Q: What surface does this nanobody cover on its target, a DUF3558 domain-containing protein from Amycolatopsis?

Target: MDPCSLLDPADRSTAGLNVLGVAKEINGARACDWTVPATFGVTITVDERNGLADLEVARKTATKTKVGGRDALKVADKKAADGTCAVLLGMGEKASVQIDVSNTNFTDTPLACERAVTVAGLAEPKLP

Starting nanobody: EVQLVESGGGLVQAGGSLRLSCVASGISFITKAMAWYRQPPGNERDWVATIILTRPTYADSVKGRFTVSRDNAKNTLYLQMNSLEPEDTATYYCWDMVRDIWGQGTLVTVSS

Folding the sequences together gives this model.
């Protein structure tokens, strides 16, 4: 599955990602990175080997939720308040999709989470 | 300080309808990612519906009967509940997924 295809042009406009996605590989998983200069970045990683239960996430930073009826985790360290937020989407028991947002203003974690949940809501319908 | 306040709960007969409201107060507003959960008496909190941007999604047990919507001008999230069943009896909570803030809840009781 190509992570760069999870956001179509309309999705990217909605998410404020009017930049080219750059394909990457992170720890053997395919990823796509969008960087809006001086504003924020989004990385979508497709992990075909690890489901939500397989991921090592600090429990105090993770909140169970639903995105499009799909099991998901929202991950943010509210104490560190570092302007980052992730949403992990389940893709069956053995796979997952991770959406990471990092803001230039690293004291605005709520904005990072709004961006992460927005991207997750746009990408989720593309997943099996 | 942002607070979420649910209202519109009450006693209703099976087959009836009820509309719940969730209002954000203070200097803030309903965000792009909101959800409804419910807690039946003596049970854990269950997911009911989520709305992200304009796309709502629903738990299987409420699909076709419940509708989530929002009115940005009134800074209000709604849950329209139709064809209510006794199993829908619960305290209903709205949740701001962005801020991780819960409301205090509103009780819905559906009688036979």
């Amino acid at each position: 599955m190509d992570p760069c295809s999870l956001l179509d042009p309309a999705d990217r406009s909605t998410a404020g990602l009017n930049v080219l996605g750059v394909a990457k590989e992170i720890n053997g998983a395919r990823a796509c990175d969008w960087t809006v200069p001086a504003t924020f970045g989004v990385t979508i990683t497709v992990d075909e080997r690890n489901g939500l239960a397989d991921l090592e996430v600090a429990r105090k930073t993770a909140t169970k939720t639903k995105v499009g009826g799909r099991d998901a985790l929202k991950v943010a360290d509210k104490k560190a308040a570092d302007g980052t937020c992730a949403v992990l989407l389940g893709m069956g028991e053995k796979a997952s999709v991770q959406i990471d947002v990092s803001n230039t203003n690293f004291t605005d974690t709520p904005l990072a989470c709004e961006r992460a949940v927005t991207v997750a809501g746009l990408a989720e319908p593309k997943l099996p | 300080e942002v607070q979420l306040v649910e209202s519109g709960g009450g006693l209703v007969q099976a087959g009836g309808s009820l509309r719940l409201s969730c209002v954000a107060s203070g200097i803030s507003f309903i965000t792009k990612a909101m959800a409804w959960y419910r807690q039946p008496p003596g049970n854990e909190r269950d997911w009911v519906a989520t709305i992200i941007l304009t796309r709502p999604t629903y738990a299987d047990s409420v699909k076709g009967r419940f509708t989530v919507s929002r009115d940005n001008a009134k800074n209000t999230l709604y849950l329209q509940m139709n064809s209510l069943e006794p199993e829908d009896t619960a305290t209903y909570y709205c949740w701001d997924m962005v801020r991780d803030i819960w409301g205090q809840g509103t009780l819905v009781t559906v009688s036979s």

A: It covers a helical face running from the target's Glu114 to Pro125, a neighbouring strand and loop from Thr63 to Gly69, and nearby Lys74 and Lys78. All three CDR loops take part, along with the binder's framework Trp47. Numbering is sequential along each chain and follows no antibody scheme. Every structure and outcome here is a computer prediction, with nothing measured at the bench.

Q: What happens with the binder substitutions I52T and V98L together?

A: They give a predicted loss against the parent, meaning the best design so far. In the parent, Ile52 of CDR2 rests on the target's Val67, Val117 and Gly121, while Val98 of CDR3 touches its Glu114 and makes a backbone hydrogen bond to its Lys74. The variant has no reliable pose. Threonine may be too polar or leucine too long, but the two effects cannot be separated.

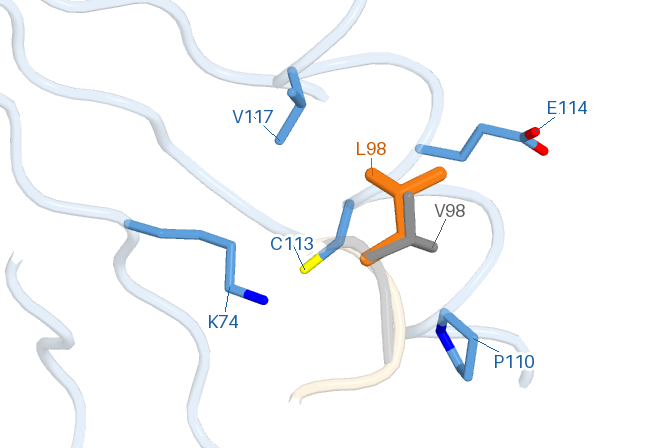
V98L on the parent's pose near the target's Lys74, Glu114 and Val117, with the old side chain gray, the new one orange and target residues blue. The close-ups each come from a single predicted structure, whose polar contacts are dashed; a bond that most other predictions lack is treated as absent in the text.

Q: And T31N, in CDR1?

A: This is a predicted gain, and the variant becomes the parent. Neither threonine nor asparagine holds a steady contact with the target, and the binder's Ala33 loosens from the target's Val117, so the contacts do not explain it.

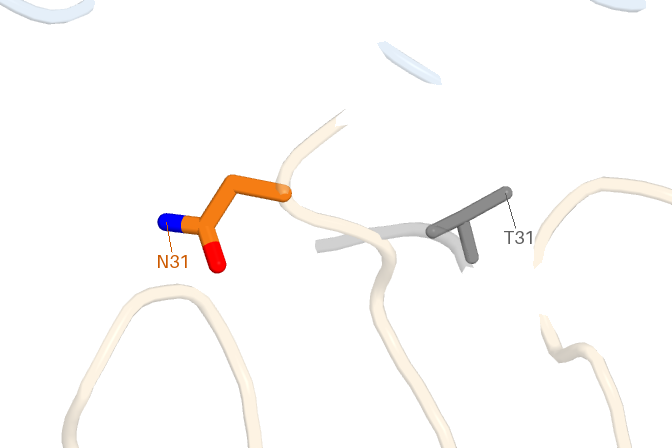
T31N, with the old binder laid onto the new pose and no target residue near enough to draw.

Q: What about T57F, M97Y and D100E?

A: A large predicted loss follows. The parent's Thr57 lies against the target's Gly68 and hydrogen-bonds to the Gly69 backbone. Its Met97 makes a backbone hydrogen bond to the target's Lys74, and its Asp100 forms a salt bridge with the target's Lys78. No dependable pose remains. The aromatic rings could crowd the interface, though no single substitution can be blamed from this variant.

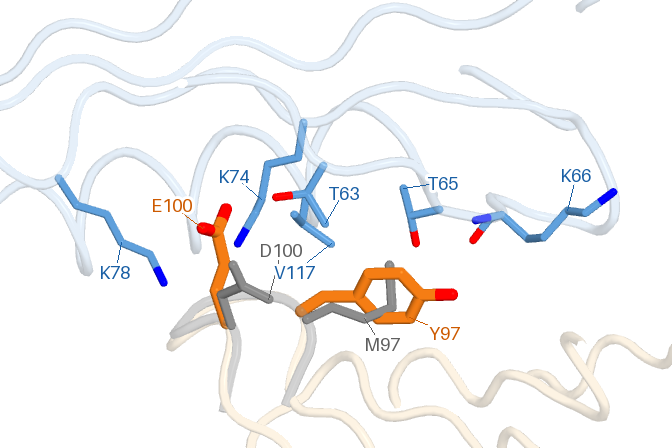
M97Y and D100E on the parent's pose, near the target's Thr65, Lys74 and Lys78.

Q: How do L53F, R55G and W95L fare?

A: They produce a predicted loss. In the parent, Leu53 sits on the target's Thr118 and Leu122, Arg55 pairs with its Glu124, and Trp95 covers its Thr63 and Thr65. The variant binds differently in the model: Phe53 moves to a patch around the target's Ala86 and Leu88, Gly55 grazes its Glu56, and Leu95 finds no steady partner. Removing a charge pair and a broad ring together plausibly undermines the original pose.

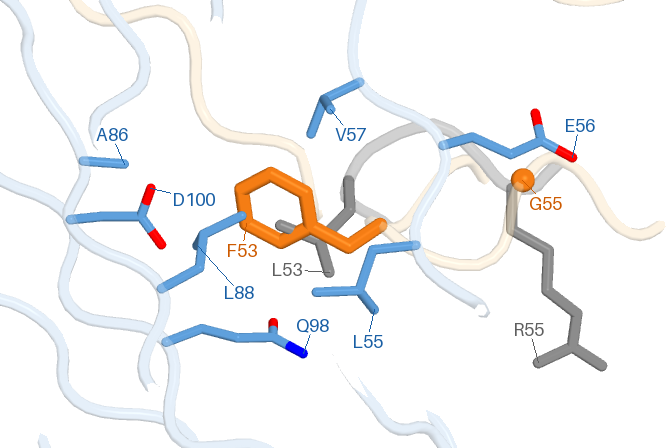
L53F and R55G, with the old binder laid onto the new pose, near the target's Glu56, Ala86 and Leu88.

Q: And I30A, R99S and D100N?

A: The prediction is essentially unchanged, so the parent stays. Binder position 30 has no steady contact either way. Ser99 keeps the hydrogen bond that Arg99 makes to the target's Lys78, as suits a bond made through the backbone. Neutral Asn100 gives up the Lys78 salt bridge and only brushes the target's Thr63, suggesting that this bridge is dispensable here.

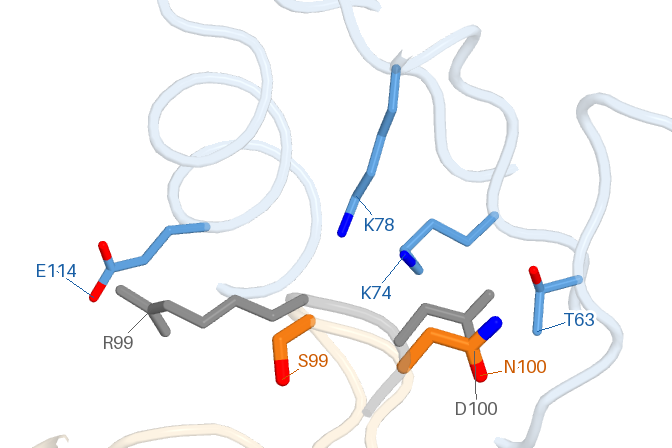
D100N and R99S near the target's Thr63, Lys74 and Lys78.

Q: What does M97Y do alone?

A: It causes a large predicted loss. The parent's Met97 bonds through its backbone to the target's Lys74, whereas with tyrosine the binder has no trustworthy pose. A flexible methionine probably fits this spot in a way that a rigid ring cannot. This substitution would suffice to explain the loss alongside T57F and D100E.

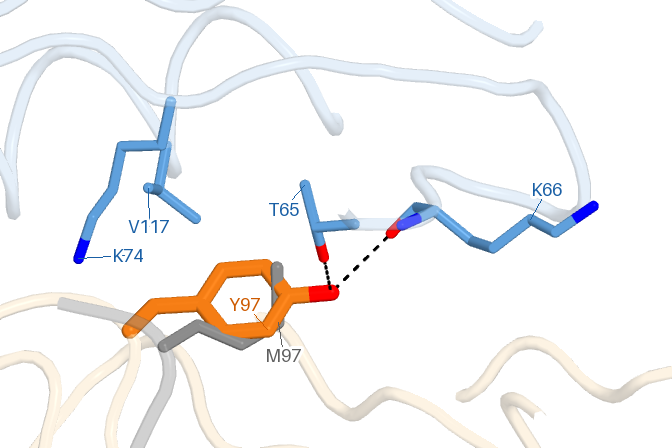
M97Y near the target's Thr65, Lys66, Lys74 and Val117.

Q: What about A33P, in CDR1?

A: It makes no appreciable predicted difference and is not kept. Ala33 only skims the target's Val117, while the proline ring settles against it. That extra nonpolar contact appears to add little.

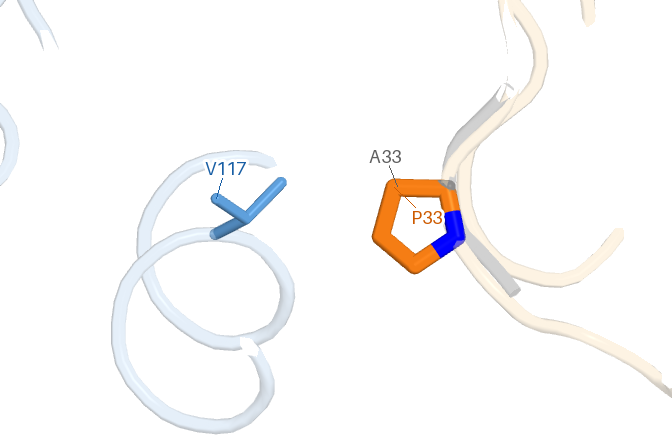
A33P beside the target's Val117.

Q: And L53A with M97Y?

A: The pair brings a large predicted loss. Alanine shortens the side chain that lies on the target's Thr118 and Leu122, tyrosine again replaces the methionine by its Lys74, and the pose becomes uncertain. Since M97Y alone does as much, the cost of L53A is unknown.

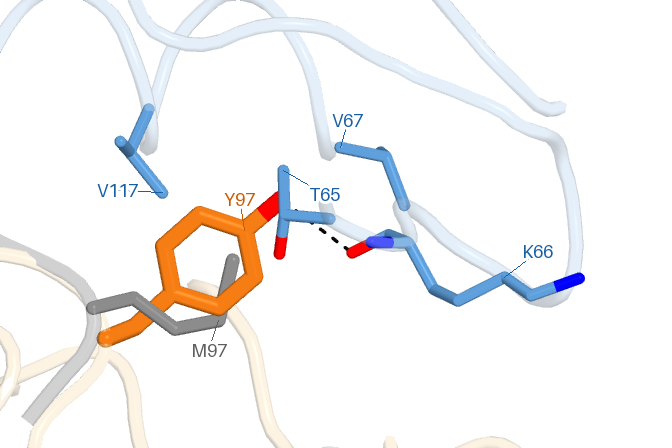
M97Y near the target's Thr65, Val67 and Val117.

Q: How does P56L, in CDR2, come out?

A: As a large predicted loss. Pro56 has no steady target contact, yet leucine leaves the binder without a reliable pose. Contacts offer no explanation, but proline restricts the backbone and may hold the neighbouring Arg55 and Thr57 in place.

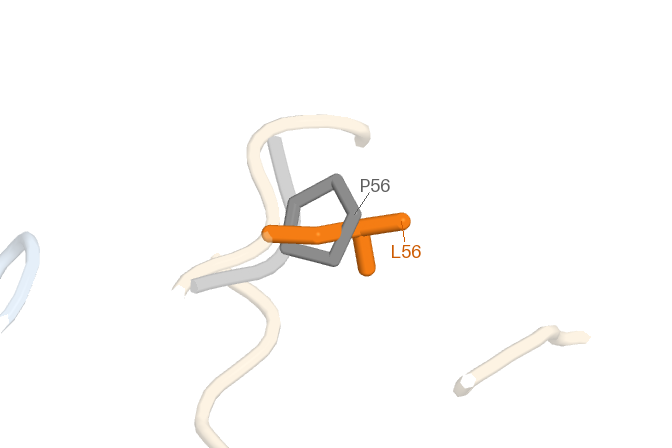
P56L on the parent's pose, with no target residue near enough to draw.

Q: What about I52L, W95P and D100T?

A: Here the predicted loss is large, with no settled pose. Leucine reshapes the side chain lying on the target's Val67, Val117 and Gly121. Proline removes the ring covering its Thr63 and Thr65, and threonine removes the charge facing its Lys78. Proline could also distort the base of CDR3, but the individual costs are unresolved.

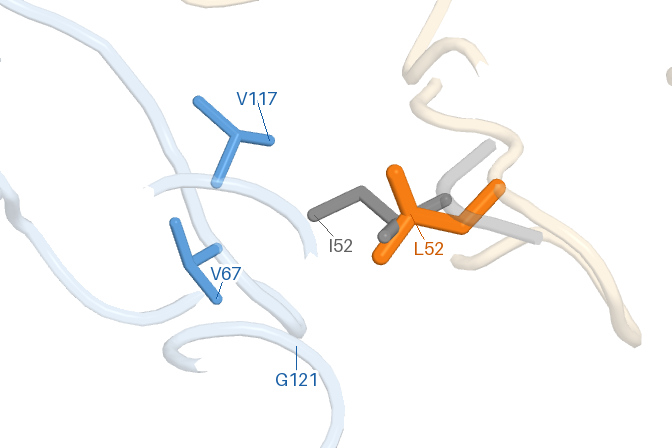
I52L on the parent's pose, near the target's Val67, Val117 and Gly121.

Q: And V98A with D100E?

A: A predicted gain makes this the new parent. Like valine, Ala98 keeps the backbone bond to the target's Lys74 and touches its Cys113 and Glu114. Where Asp100 pairs only with the target's Lys78, Glu100 pairs with Lys74 too and hydrogen-bonds to Thr63. Glutamate's longer reach is a plausible cause, though it is not isolated. Elsewhere, the binder's Ala33 and Met97 now meet the target's Val117 while Ile52 leaves it, Met97 loses its backbone bond, and Lys32 settles on the target's Glu114.

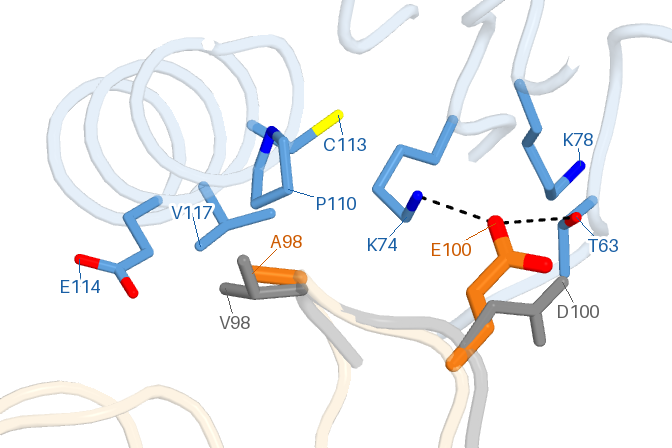
V98A and D100E near the target's Thr63, Lys74, Lys78 and Glu114.

Q: What do I30S, K32V and A98V do?

A: They yield a predicted gain, and all are carried forward. Ser30 hydrogen-bonds to the target's Glu114, where Ile30 has no steady contact. Val32 gives up lysine's salt bridge to that glutamate but nestles against both it and the target's Thr118. Restored Val98 has the same partners as alanine. A few contacts fade, including the binder's Ala33 with the target's Val117. Compact CDR1 side chains may suit this helix, but the credit belongs to the set.

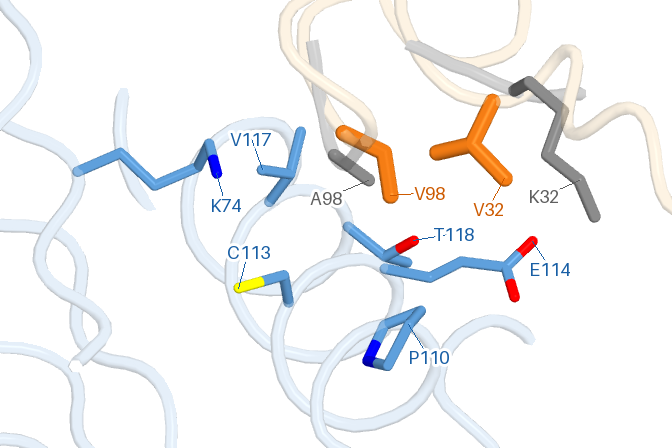
A98V and K32V near the target's Lys74, Cys113, Glu114 and Thr118.

Q: What about A33P, R55K and M97Y?

A: The result is a large predicted loss. Pro33 leans on the target's Val117, and Tyr97 keeps methionine's contact there while adding Thr65 and hydrogen bonds to Lys66 and Lys74. However, Lys55 lacks arginine's salt bridge to the target's Glu124, and the binder's Ile52 leaves the target's Val67 and Gly121. The ring may make its own contacts at its neighbours' expense.

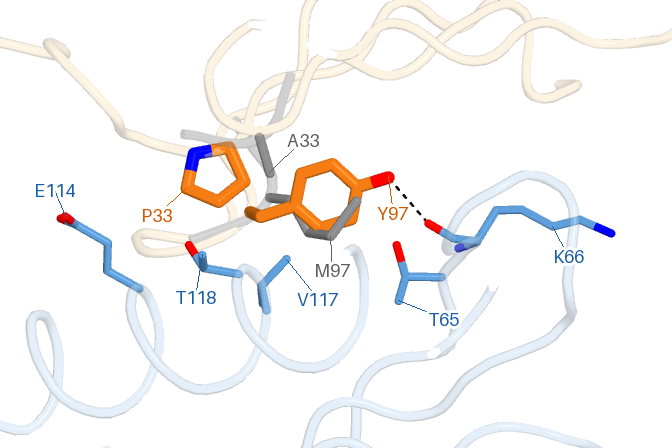
M97Y and A33P near the target's Thr65, Lys66 and Val117.

Q: And R55M alone?

A: That too is a large predicted loss. Arg55 pairs with the target's Glu124 and rests on its Pro125, whereas uncharged methionine lies on its Gly121 and Leu122. Nonpolar contact apparently cannot replace the charge pair.

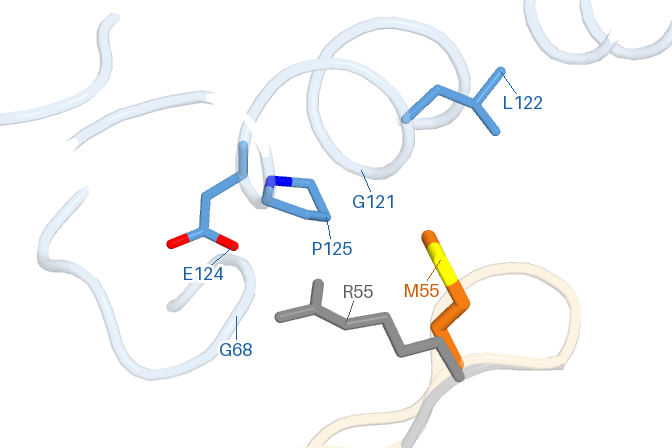
R55M near the target's Gly121, Leu122, Glu124 and Pro125.

Q: How do A33P, T57F and M97Y fare?

A: They incur a large predicted loss, and the pose shifts. Pro33 meets the target's Val117 and Thr118, Phe57 lies on its Leu122 and Pro125 instead of Gly68, and Tyr97 reaches beyond its Val117 to Val67 and the Gly68 backbone. The binder's Tyr37 joins the interface, but Val32, Trp47 and Ile52 each lose a partner. The rings seem to displace the binder, although M97Y is costly even alone.

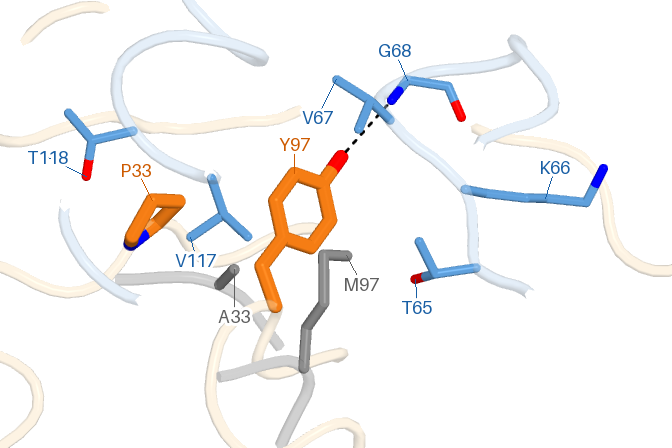
M97Y and A33P near the target's Val67, Gly68, Val117 and Thr118.

Q: And V32S with R55K?

A: The model gives a large predicted loss. Val32 fits against the target's Glu114 and Thr118, while serine scarcely reaches Glu114. Lys55 keeps a positive charge but again misses the target's Glu124 and only grazes its Pro125, perhaps because it lacks arginine's length and broad, charged tip. Either substitution could be responsible.

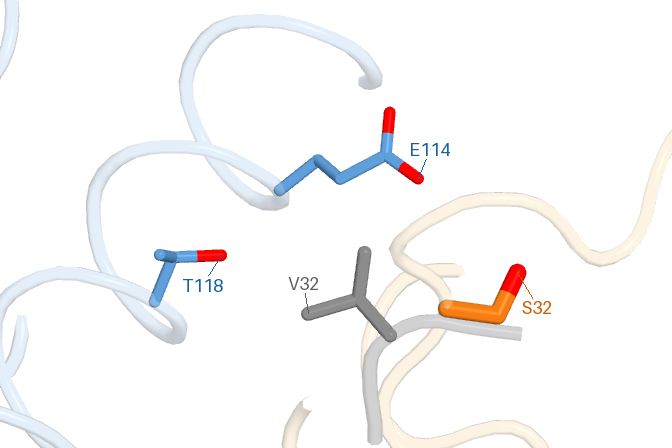
V32S near the target's Glu114 and Thr118.

Q: Which design is best overall?

A: The one carrying I30S, T31N, K32V and D100E, a large predicted gain over the start, with a confidently modelled interface.

Final nanobody: EVQLVESGGGLVQAGGSLRLSCVASGISFSNVAMAWYRQPPGNERDWVATIILTRPTYADSVKGRFTVSRDNAKNTLYLQMNSLEPEDTATYYCWDMVREIWGQGTLVTVSS

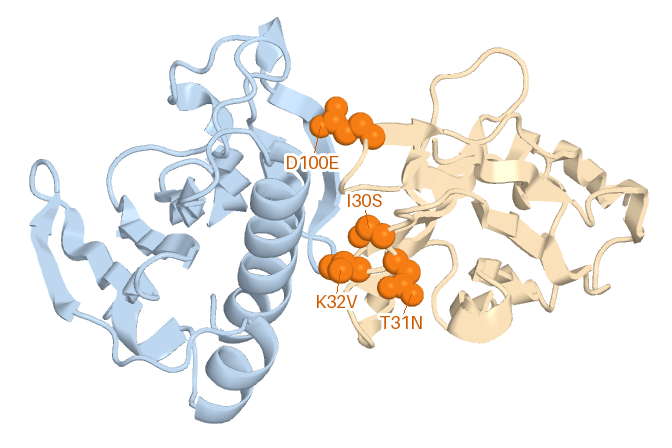
The whole final complex, with the target pale blue, the binder pale orange and side chains that differ from the start as orange spheres.

Q: What does this target want from a binder?

A: The predictions favor arginine at binder position 55, facing the target's Glu124, and flexible methionine at 97, against its Val117. They also favor, on evidence from combined substitutions, glutamate at 100 for the target's Lys74 and Lys78, and a small hydrogen-bonding serine at 30 with a compact valine at 32 by its Glu114. Asparagine at 31 and proline at 56 are preferred without steady contacts.

The binder's Trp47, Ile52, Leu53, Thr57, Trp95 and Val98 supply the remaining, largely nonpolar fit, though none is varied alone. The predictions argue against tyrosine at 97, leucine at 56 and giving up arginine at 55, and against assuming that a bulkier side chain helps because it touches more of the target.